The target is bacterial excinuclease ABC subunit C, or possibly a single domain of it: MYYVYLIRSDAHAAQRYVGFTTDLKKRLAAHNAGKSLHTAKYRPWSLVSYHAFADKRRAQEFEHYLKSGSGKAFANKRFW

The starting binder is a nanobody, numbered sequentially along its chain: EVQLVESGGGLVQAGGSLRLSCVASGIILGDFSQAWYRQPPGNERDWVATIDDDVAYYADSVKGRFTVSRDNAKNTLYLQMNSLEPEDTATYYCWDALRGIWGQGTLVTVSS

In silico complex, binder last:
């Protein structure tokens, strides 16, 4: 399975991150262990939502959509 | 109601050991990762360790001295603290990634 996930900083509520992974549990633990430069400063991160896909291409398309202008507007209204 | 409750803190001499427990209710710890943080008196909370299944990460200051573990059957997170130093004096908190919740903390005091 391929996951697109949305995480939010507990300490810095404006800090949000959208990511892609095949192993969500390990990826979230790595973020919270400071193994990613993008997310280390604003630890800890809690899970807002995740979306599982059987097809890698569809997952990547969804990730790209959420990072686009229209996708950000959608996510602000429905997820965040 | 979802709760995390820490225990096992106390006063210990430098070089000593303590084992902290964090018991969860209303949530299953095995689903996602947990972490230990500590807050020294008058300071911000500092990251200590993160665990997910068989993978554990440690802050450099505690690596080799502290071990984080989880007993999923007891829904309990542990922190084994060995070779304690006065600089380890802090309130220790457990935290859960799925719900973004903290325990109330347990005080560890390391005397020289």
């Amino acid at each position: 399975m391929y996951y697109v996930y949305l995480i939010r900083s507990d300490a810095h509520a404006a800090q949000r991150y959208v990511g892609f992974t095949t192993d969500l549990k390990k990826r979230l633990a790595a973020h919270n262990a400071g193994k990613s430069l993008h997310t280390a400063k604003y630890r800890p991160w809690s899970l807002v939502s995740y979306h599982a896909f059987a097809d890698k291409r569809r997952a990547q398309e969804f990730e790209h959509y959420l990072k686009s202008g229209s996708g950000k507007a959608f996510a602000n209204k429905r997820f965040w | 109601e979802v709760q995390l409750v820490e225990s096992g803190g106390g006063l210990v001499q430098a070089g000593g050991s303590l084992r902290l427990s964090c018991v969860a209710s209303g949530i299953i710890l095995g689903d996602f990762s947990q972490a230990w943080y500590r807050q020294p008196p008058g300071n911000e909370r500092d990251w200590v360790a993160t665990i997910d299944d068989d993978v554990a990460y440690y802050a450099d200051s505690v690596k080799g001295r502290f071990t984080v573990s989880r007993d999923n059957a007891k829904n309990t997170l542990y922190l084994q603290m060995n070779s304690l130093e006065p600089e380890d004096t802090a309130t220790y908190y457990c935290w859960d990634a799925l719900r973004g919740i903290w325990g109330q903390g347990t005080l560890v005091t390391v005397s020289s």

All the structures and outcomes here come from computation, and none has been measured in an assay.

Does D31M + V55I improve or worsen binding to the target? It is predicted to improve it, and this mutant becomes the baseline, the best design so far. In the binder's CDR1, Met31 only grazes the target's Lys25, as Asp31 did, and in CDR2 neither Val55 nor Ile55 makes a lasting contact. The binder's Asp52 also stops resting against the target's Ala29. The contacts do not explain the gain, and neither change can claim it alone.

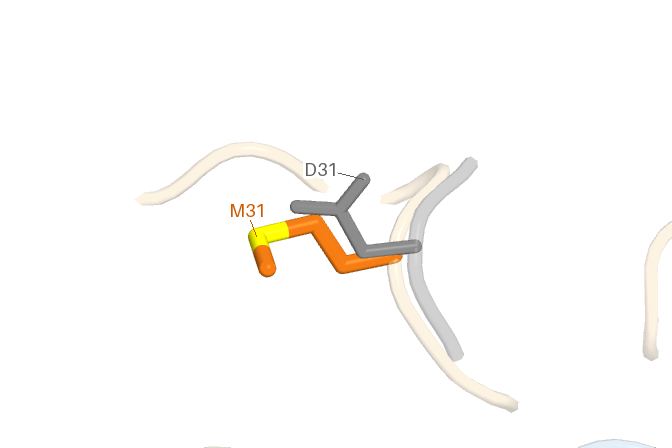
D31M, with no target residue near enough to draw; in the close-ups, old side chains are gray, new ones orange and target residues blue. In every panel, a dashed line is a polar contact in that particular model; the text goes by what most predictions agree on, which may be fewer bonds.

Does the Y57R + A97V mutant bind more tightly than the baseline? No, much less tightly by prediction, and it has no reliable placement on the target. In the baseline, CDR2's Tyr57 lies against the target's Ala29, Ala30, Ala33 and Lys35, while CDR3's Ala97 touches the target's Leu28 and shares a backbone hydrogen bond with its Leu47. Arginine trades an aromatic ring for a positive charge near a lysine, and valine adds bulk beside a backbone pairing. Either could be responsible.

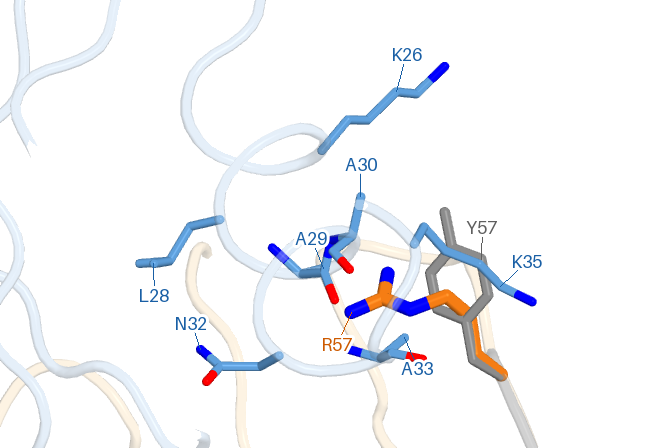
Y57R overlaid on the baseline pose, near the target's Ala29, Ala30, Ala33 and Lys35.

What is the call on D54S + G100F: keep, cut or indifferent? Cut; predicted binding worsens sharply, and the complex becomes uncertain. The binder's Asp54, in CDR2, has no stable contact to lose, and CDR3's Gly100 only brushes the target's Asp10 and Ser46. A phenyl ring might crowd that edge or restrict a loop that relies on glycine's flexibility, but the loss of the aspartate could matter too.

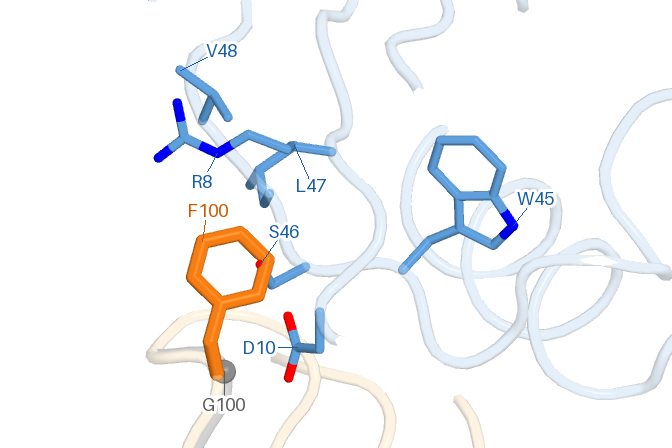
G100F overlaid on the baseline pose, near the target's Arg8, Asp10, Ser46 and Leu47.

Is complex formation favoured or disfavoured by Y57R + A97G? Strongly disfavoured in the prediction, which settles on no dependable arrangement. The binder again gives up the Tyr57 ring that covers the target's helical alanines, and this time position 97 also loses the methyl group that meets the target's Leu28. A large drop with either a bigger or a smaller residue at 97 casts suspicion on Arg57, though it is never tested alone.

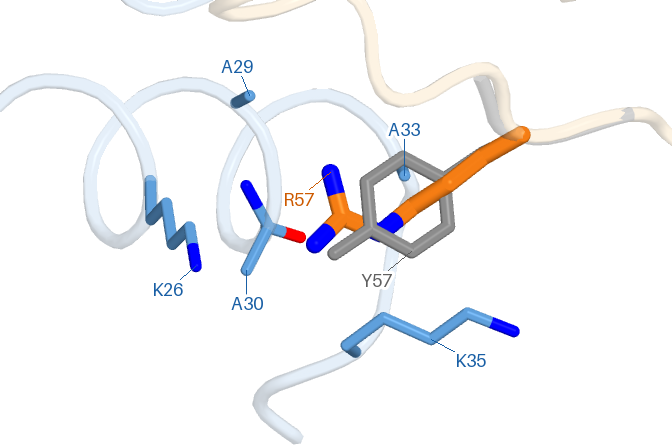
Y57R overlaid on the baseline pose, with the target's Lys26, Ala29, Ala30, Ala33 and Lys35.

Is binding better or worse with D54W? Much worse, as modelled. Neither aspartate nor tryptophan at this CDR2 position holds a contact with the target, and the only other difference is that the binder's Asp52 regains its packing on the target's Ala29. The contacts leave the loss unexplained. Asp54 may help shape its loop or supply negative charge near a lysine-rich surface, which would also fit the result with D54S.

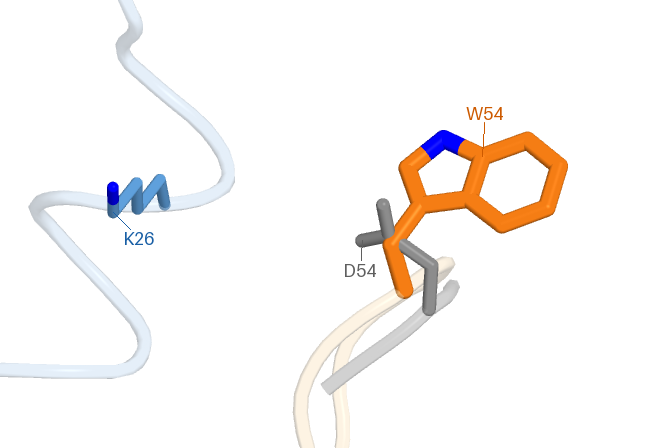
D54W, shown with the target's Lys26.

Does D53S give a tighter complex than the baseline? No, the predicted binding is far weaker, with no trustworthy binding position. The binder's Asp53, in CDR2, forms a salt bridge with Lys25 on the target's helix. Serine is shorter and uncharged, so it cannot replace that pairing. Since this is the only change, the result suggests that the salt bridge is an important anchor.

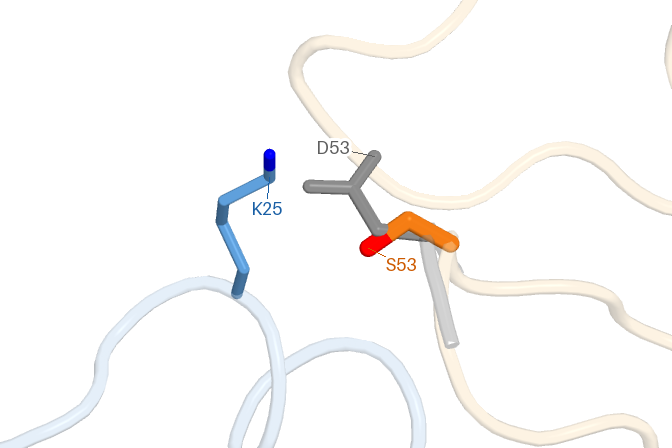
D53S, shown with the target's Lys25.

Should F32G be kept, cut or treated with indifference? Cut; computed binding falls steeply, and the binder no longer docks convincingly. Phe32, in the binder's CDR1, nestles against the target's Leu24, Lys25, Leu28 and Leu47, where helix meets strand. The leucines and the lysine's hydrocarbon stem make a good seat for an aromatic ring. Glycine probably leaves that seat empty and may loosen the loop as well.

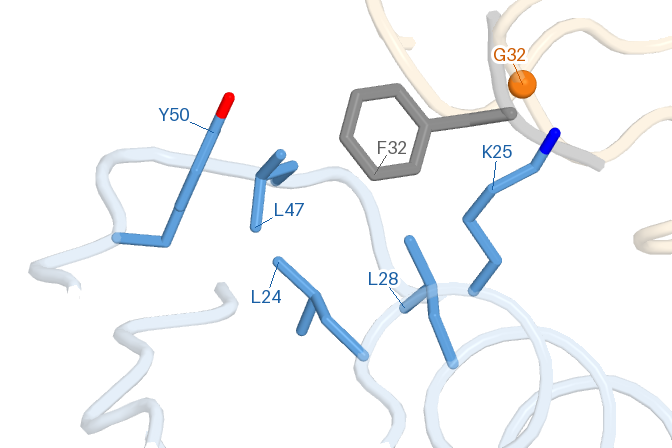
F32G overlaid on the baseline pose, among the target's Leu24, Lys25, Leu28, Leu47 and Tyr50.

Does M31F + D52N favour or disfavour the complex? It is predicted to disfavour it heavily. Where the binder's Met31 only grazed the target's Lys25, Phe31 makes a backbone hydrogen bond to it, but the binder's Gly30 loses its own. In CDR2, Asp52 leaned on that lysine, whereas Asn52 hydrogen-bonds to its backbone and touches the target's Ala29. New contacts evidently need not mean a better design. Removing a negative charge beside Lys25 is a plausible cost, but the two changes cannot be separated.

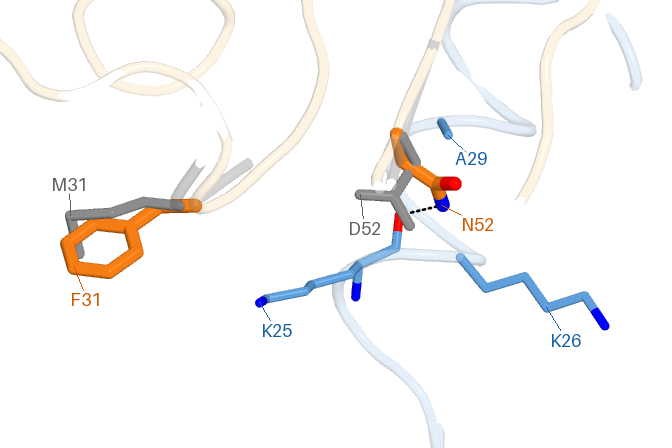
M31F and D52N, with the target's Lys25, Lys26 and Ala29.

Will F32Y + D52E strengthen or weaken binding? It is expected to weaken it greatly, and no firm binding geometry emerges. Both changes look conservative. However, tyrosine brings a polar hydroxyl to the leucine patch that the binder's Phe32 occupies, and glutamate pushes the charge of the binder's Asp52 farther out beside the target's Lys25. Either site may be sensitive to exact fit.

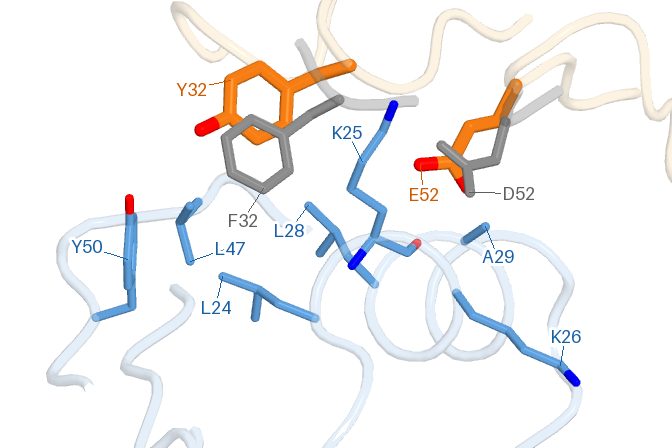
F32Y and D52E, with the target's Leu24, Lys25, Leu28, Ala29 and Leu47.

Does the T50R mutant hold the target more tightly than the baseline? No, far less tightly in the prediction, which cannot place it with confidence. The binder's Thr50, in CDR2, sits against the target's Ala29 and hydrogen-bonds to the backbone of its Asn32. This is a close approach to the helix, and a long, charged arginine probably has neither room nor an acidic partner there.

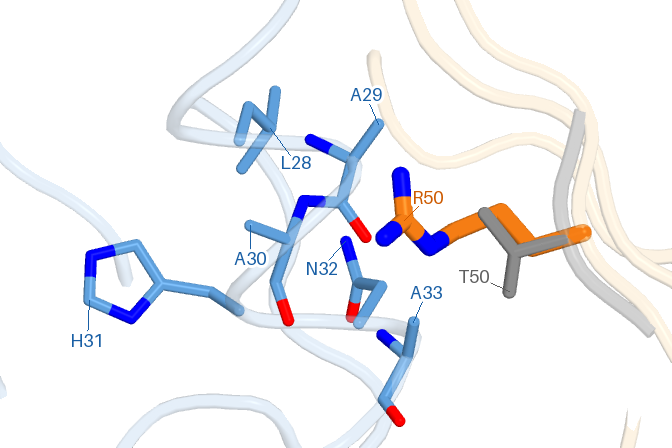
T50R overlaid on the baseline pose, near the target's Ala29, Asn32 and Ala33.

Keep, cut or indifferent on D52S + A97T? Cut; predicted binding is much poorer, and the docking is left unresolved. Serine removes the charge and some of the reach of the binder's Asp52, which rests on the target's Lys25. Threonine puts a branched side chain where the binder's Ala97 fits against the target's Leu28, beside the backbone bond to its Leu47. Both are plausible costs, and their shares are unknown.

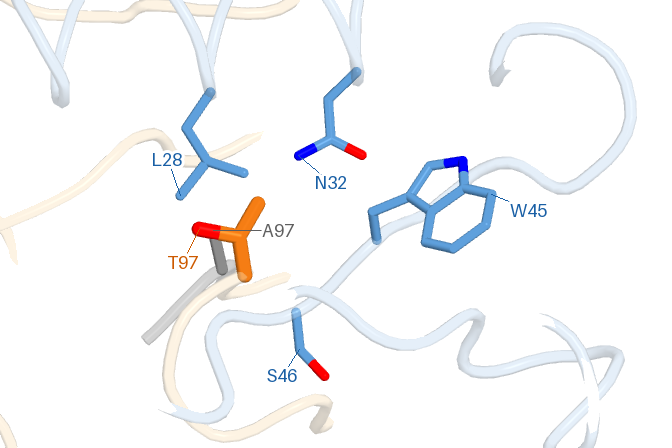
A97T overlaid on the baseline pose, with the target's Leu28, Asn32, Trp45 and Ser46.

Is association with the target favoured or disfavoured by F32W + W95L? Greatly disfavoured, according to a prediction that offers no credible docked structure. CDR3's Trp95 hydrogen-bonds to the target's Asp10 and lies against that residue as well as its Asn32, Pro44, Trp45 and Ser46. Leucine has neither the broad ring nor its hydrogen-bond donor. Tryptophan at binder position 32, meanwhile, may be too large for phenylalanine's seat. Two central sites change at once, so neither takes the blame alone.

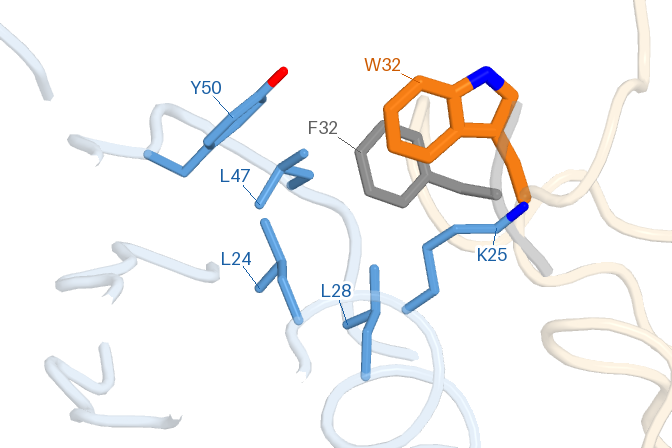
F32W overlaid on the baseline pose, among the target's Leu24, Lys25, Leu28, Leu47 and Tyr50.

Does A97T + G100S help or hurt binding? It hurts predicted binding, clearly though not drastically. The binder's Thr97 keeps the backbone bond with the target's Leu47 but loses alanine's packing on Leu28. Its Ser100 hydrogen-bonds to the target's Asp10 and Ser46, which glycine only skimmed. At the same time, the binder's Trp95 loses its hydrogen bond to Asp10 and its contact with the target's Asn32. The new polar bonds seem not to repay this disturbance of CDR3.

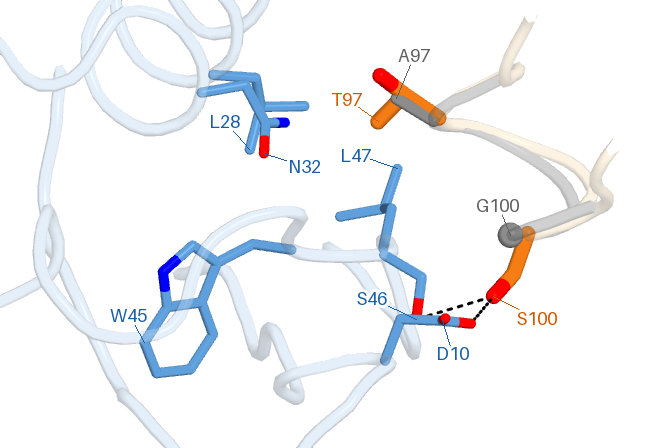
A97T and G100S, with the target's Asp10, Leu28, Asn32, Ser46 and Leu47.

Is G100Q a tighter binder than the baseline? No, it is computed to be far weaker, and its position on the target is uncertain. Glutamine could in principle hydrogen-bond to the target's Asp10 or Ser46, which the binder's Gly100 scarcely reaches. Taken with the phenylalanine and serine mutants, this single change suggests that the position has little room or needs a backbone shape that glycine adopts most easily.

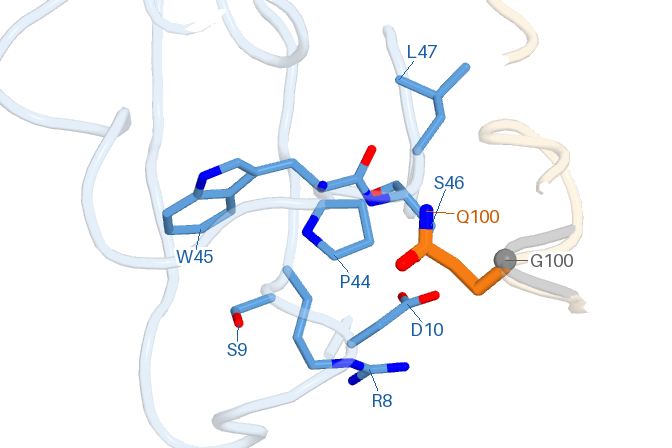
G100Q overlaid on the baseline pose, near the target's Arg8, Asp10, Trp45 and Ser46.

What is the verdict on I28T + A97S: keep, cut or indifferent? Keep; predicted binding improves, and this mutant is the new baseline. The binder's position 28, in CDR1, has no persistent contact before or after. Its Ser97 preserves alanine's packing on the target's Leu28 and the backbone bond with Leu47. The differences appear around the target's Lys25, which gains a hydrogen bond involving the backbone of the binder's Met31 and a salt bridge with its Asp52, although the like-charged framework Arg70 also comes close. A better hold on that lysine may explain the gain, but which change produces it is unknown.

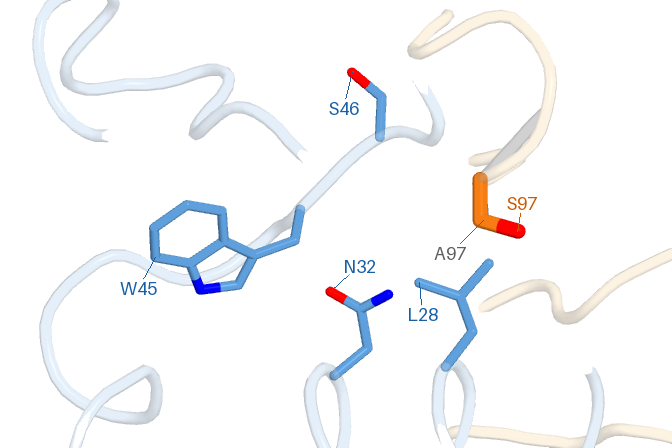
A97S, with the target's Leu28, Asn32, Trp45 and Ser46.

Is the complex favoured or disfavoured by G30L + S97V? Strongly disfavoured, as computed, with no well-defined way of docking. CDR1's Gly30 makes a backbone hydrogen bond to the target's Lys25, and leucine may resist the loop shape that this requires. Valine adds a branched, nonpolar group where the binder's Ser97 meets the target's Leu28 and pairs with its Leu47. This mutant cannot tell the two effects apart.

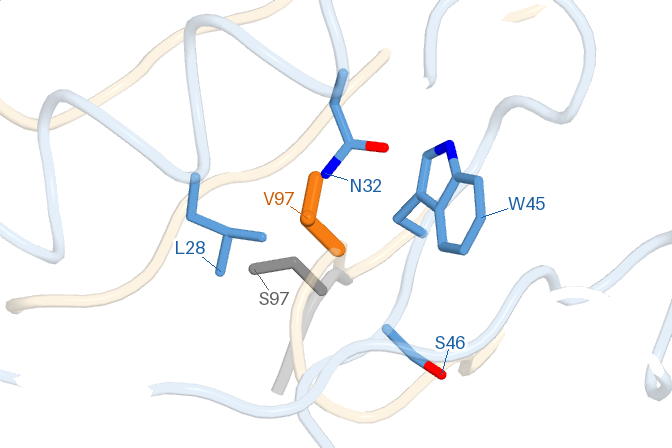
S97V overlaid on the baseline pose, with the target's Leu28, Asn32, Trp45 and Ser46.

Does T50V improve or worsen binding? It improves it in the prediction, and is carried into the baseline. The binder's Thr50 touched the target's Ala29 and Asn32 and hydrogen-bonded to the Asn32 backbone. Val50 gives up that bond, keeps both packing contacts and also reaches the target's Ala33. Valine is nearly threonine's shape, with a methyl in place of the hydroxyl, so this alanine-rich face appears to prefer compact nonpolar packing. That reading also fits the large loss with arginine.

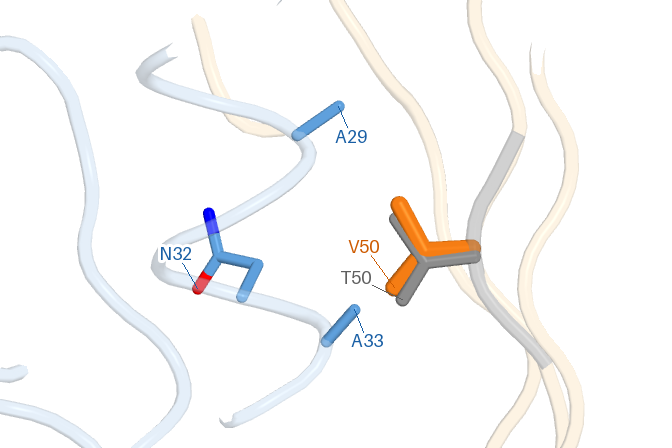
T50V, with the target's Ala29, Asn32 and Ala33.

Does the M31D + A56T mutant bind more tightly than the baseline? No, it is predicted to bind much less tightly. Restoring the binder's original Asp31 keeps the backbone hydrogen bond to the target's Lys25, and CDR2 position 56 makes no regular contact as either alanine or threonine. The contacts give no reason for the drop. It agrees with the earlier gain when Met31 arrived, but a second change is present both times.

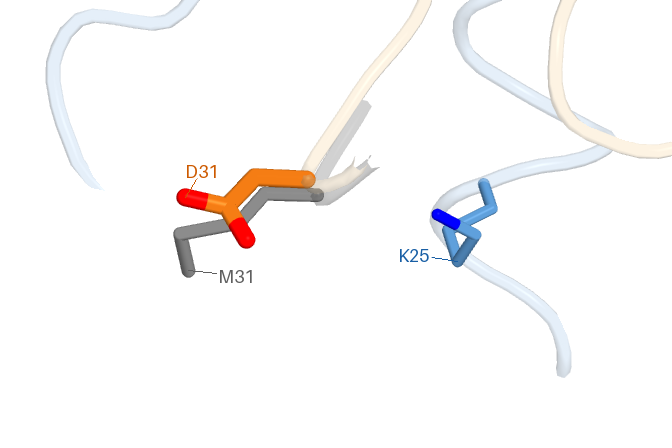
M31D, shown with the target's Lys25.

Is S97V one to keep, to cut or to be indifferent about? Cut; modelled binding worsens by a wide margin. The binder's Val97 still touches the target's Leu28, but the backbone pairing with Leu47 gives way to a backbone hydrogen bond to the target's Ser46. The branched side chain probably shifts CDR3 against the strand. With no companion change, valine is enough to cause a large loss, so it may also have contributed in the earlier mutants that carried it.

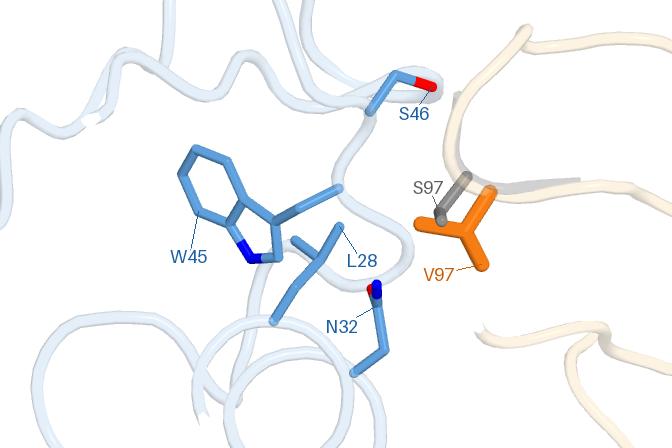
S97V, with the target's Leu28, Asn32, Trp45 and Ser46.

The best design overall carries I28T + D31M + T50V + V55I + A97S, and has a confidently modelled interface and far better predicted binding than the start: EVQLVESGGGLVQAGGSLRLSCVASGITLGMFSQAWYRQPPGNERDWVAVIDDDIAYYADSVKGRFTVSRDNAKNTLYLQMNSLEPEDTATYYCWDSLRGIWGQGTLVTVSS

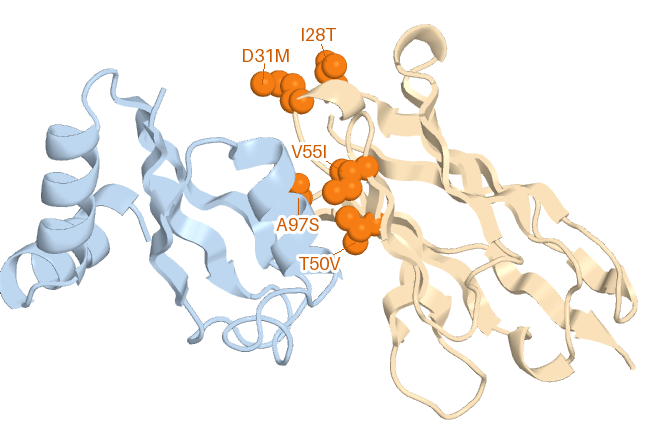
The final complex, with the target pale blue, the binder pale orange and the side chains that differ from the start as orange spheres.

What does this target want from a binder? The predictions favour phenylalanine at binder position 32, against the target's Leu24, Leu28, Leu47 and Tyr50. Around the target's Lys25 they favour aspartates at binder positions 52 and 53, with the support for Asp53 the more direct, and backbone hydrogen bonds from the binder's Gly30 and Met31. The target's Ala29 and Ala33 suit a compact nonpolar residue, the binder's Val50, with its Tyr57 ring alongside.

Along the target's strand, the favoured CDR3 has Trp95 reaching from the target's Asp10 to Pro44 and its neighbours, alanine or serine at 97 preserving the backbone bond to the target's Leu47, and glycine at 100. The framework's Tyr37, Trp47 and Trp102 add packing around the target's Ala33, Arg43 and Pro44, though their importance is untested.

The predictions argue against arginine facing the helical alanines, removing negative charge near the target's Lys25, shrinking the binder's Phe32, branching at its position 97 and adding bulk at its position 100. They also favour leaving the binder's Asp54 in place, even though it makes no steady contact with the target.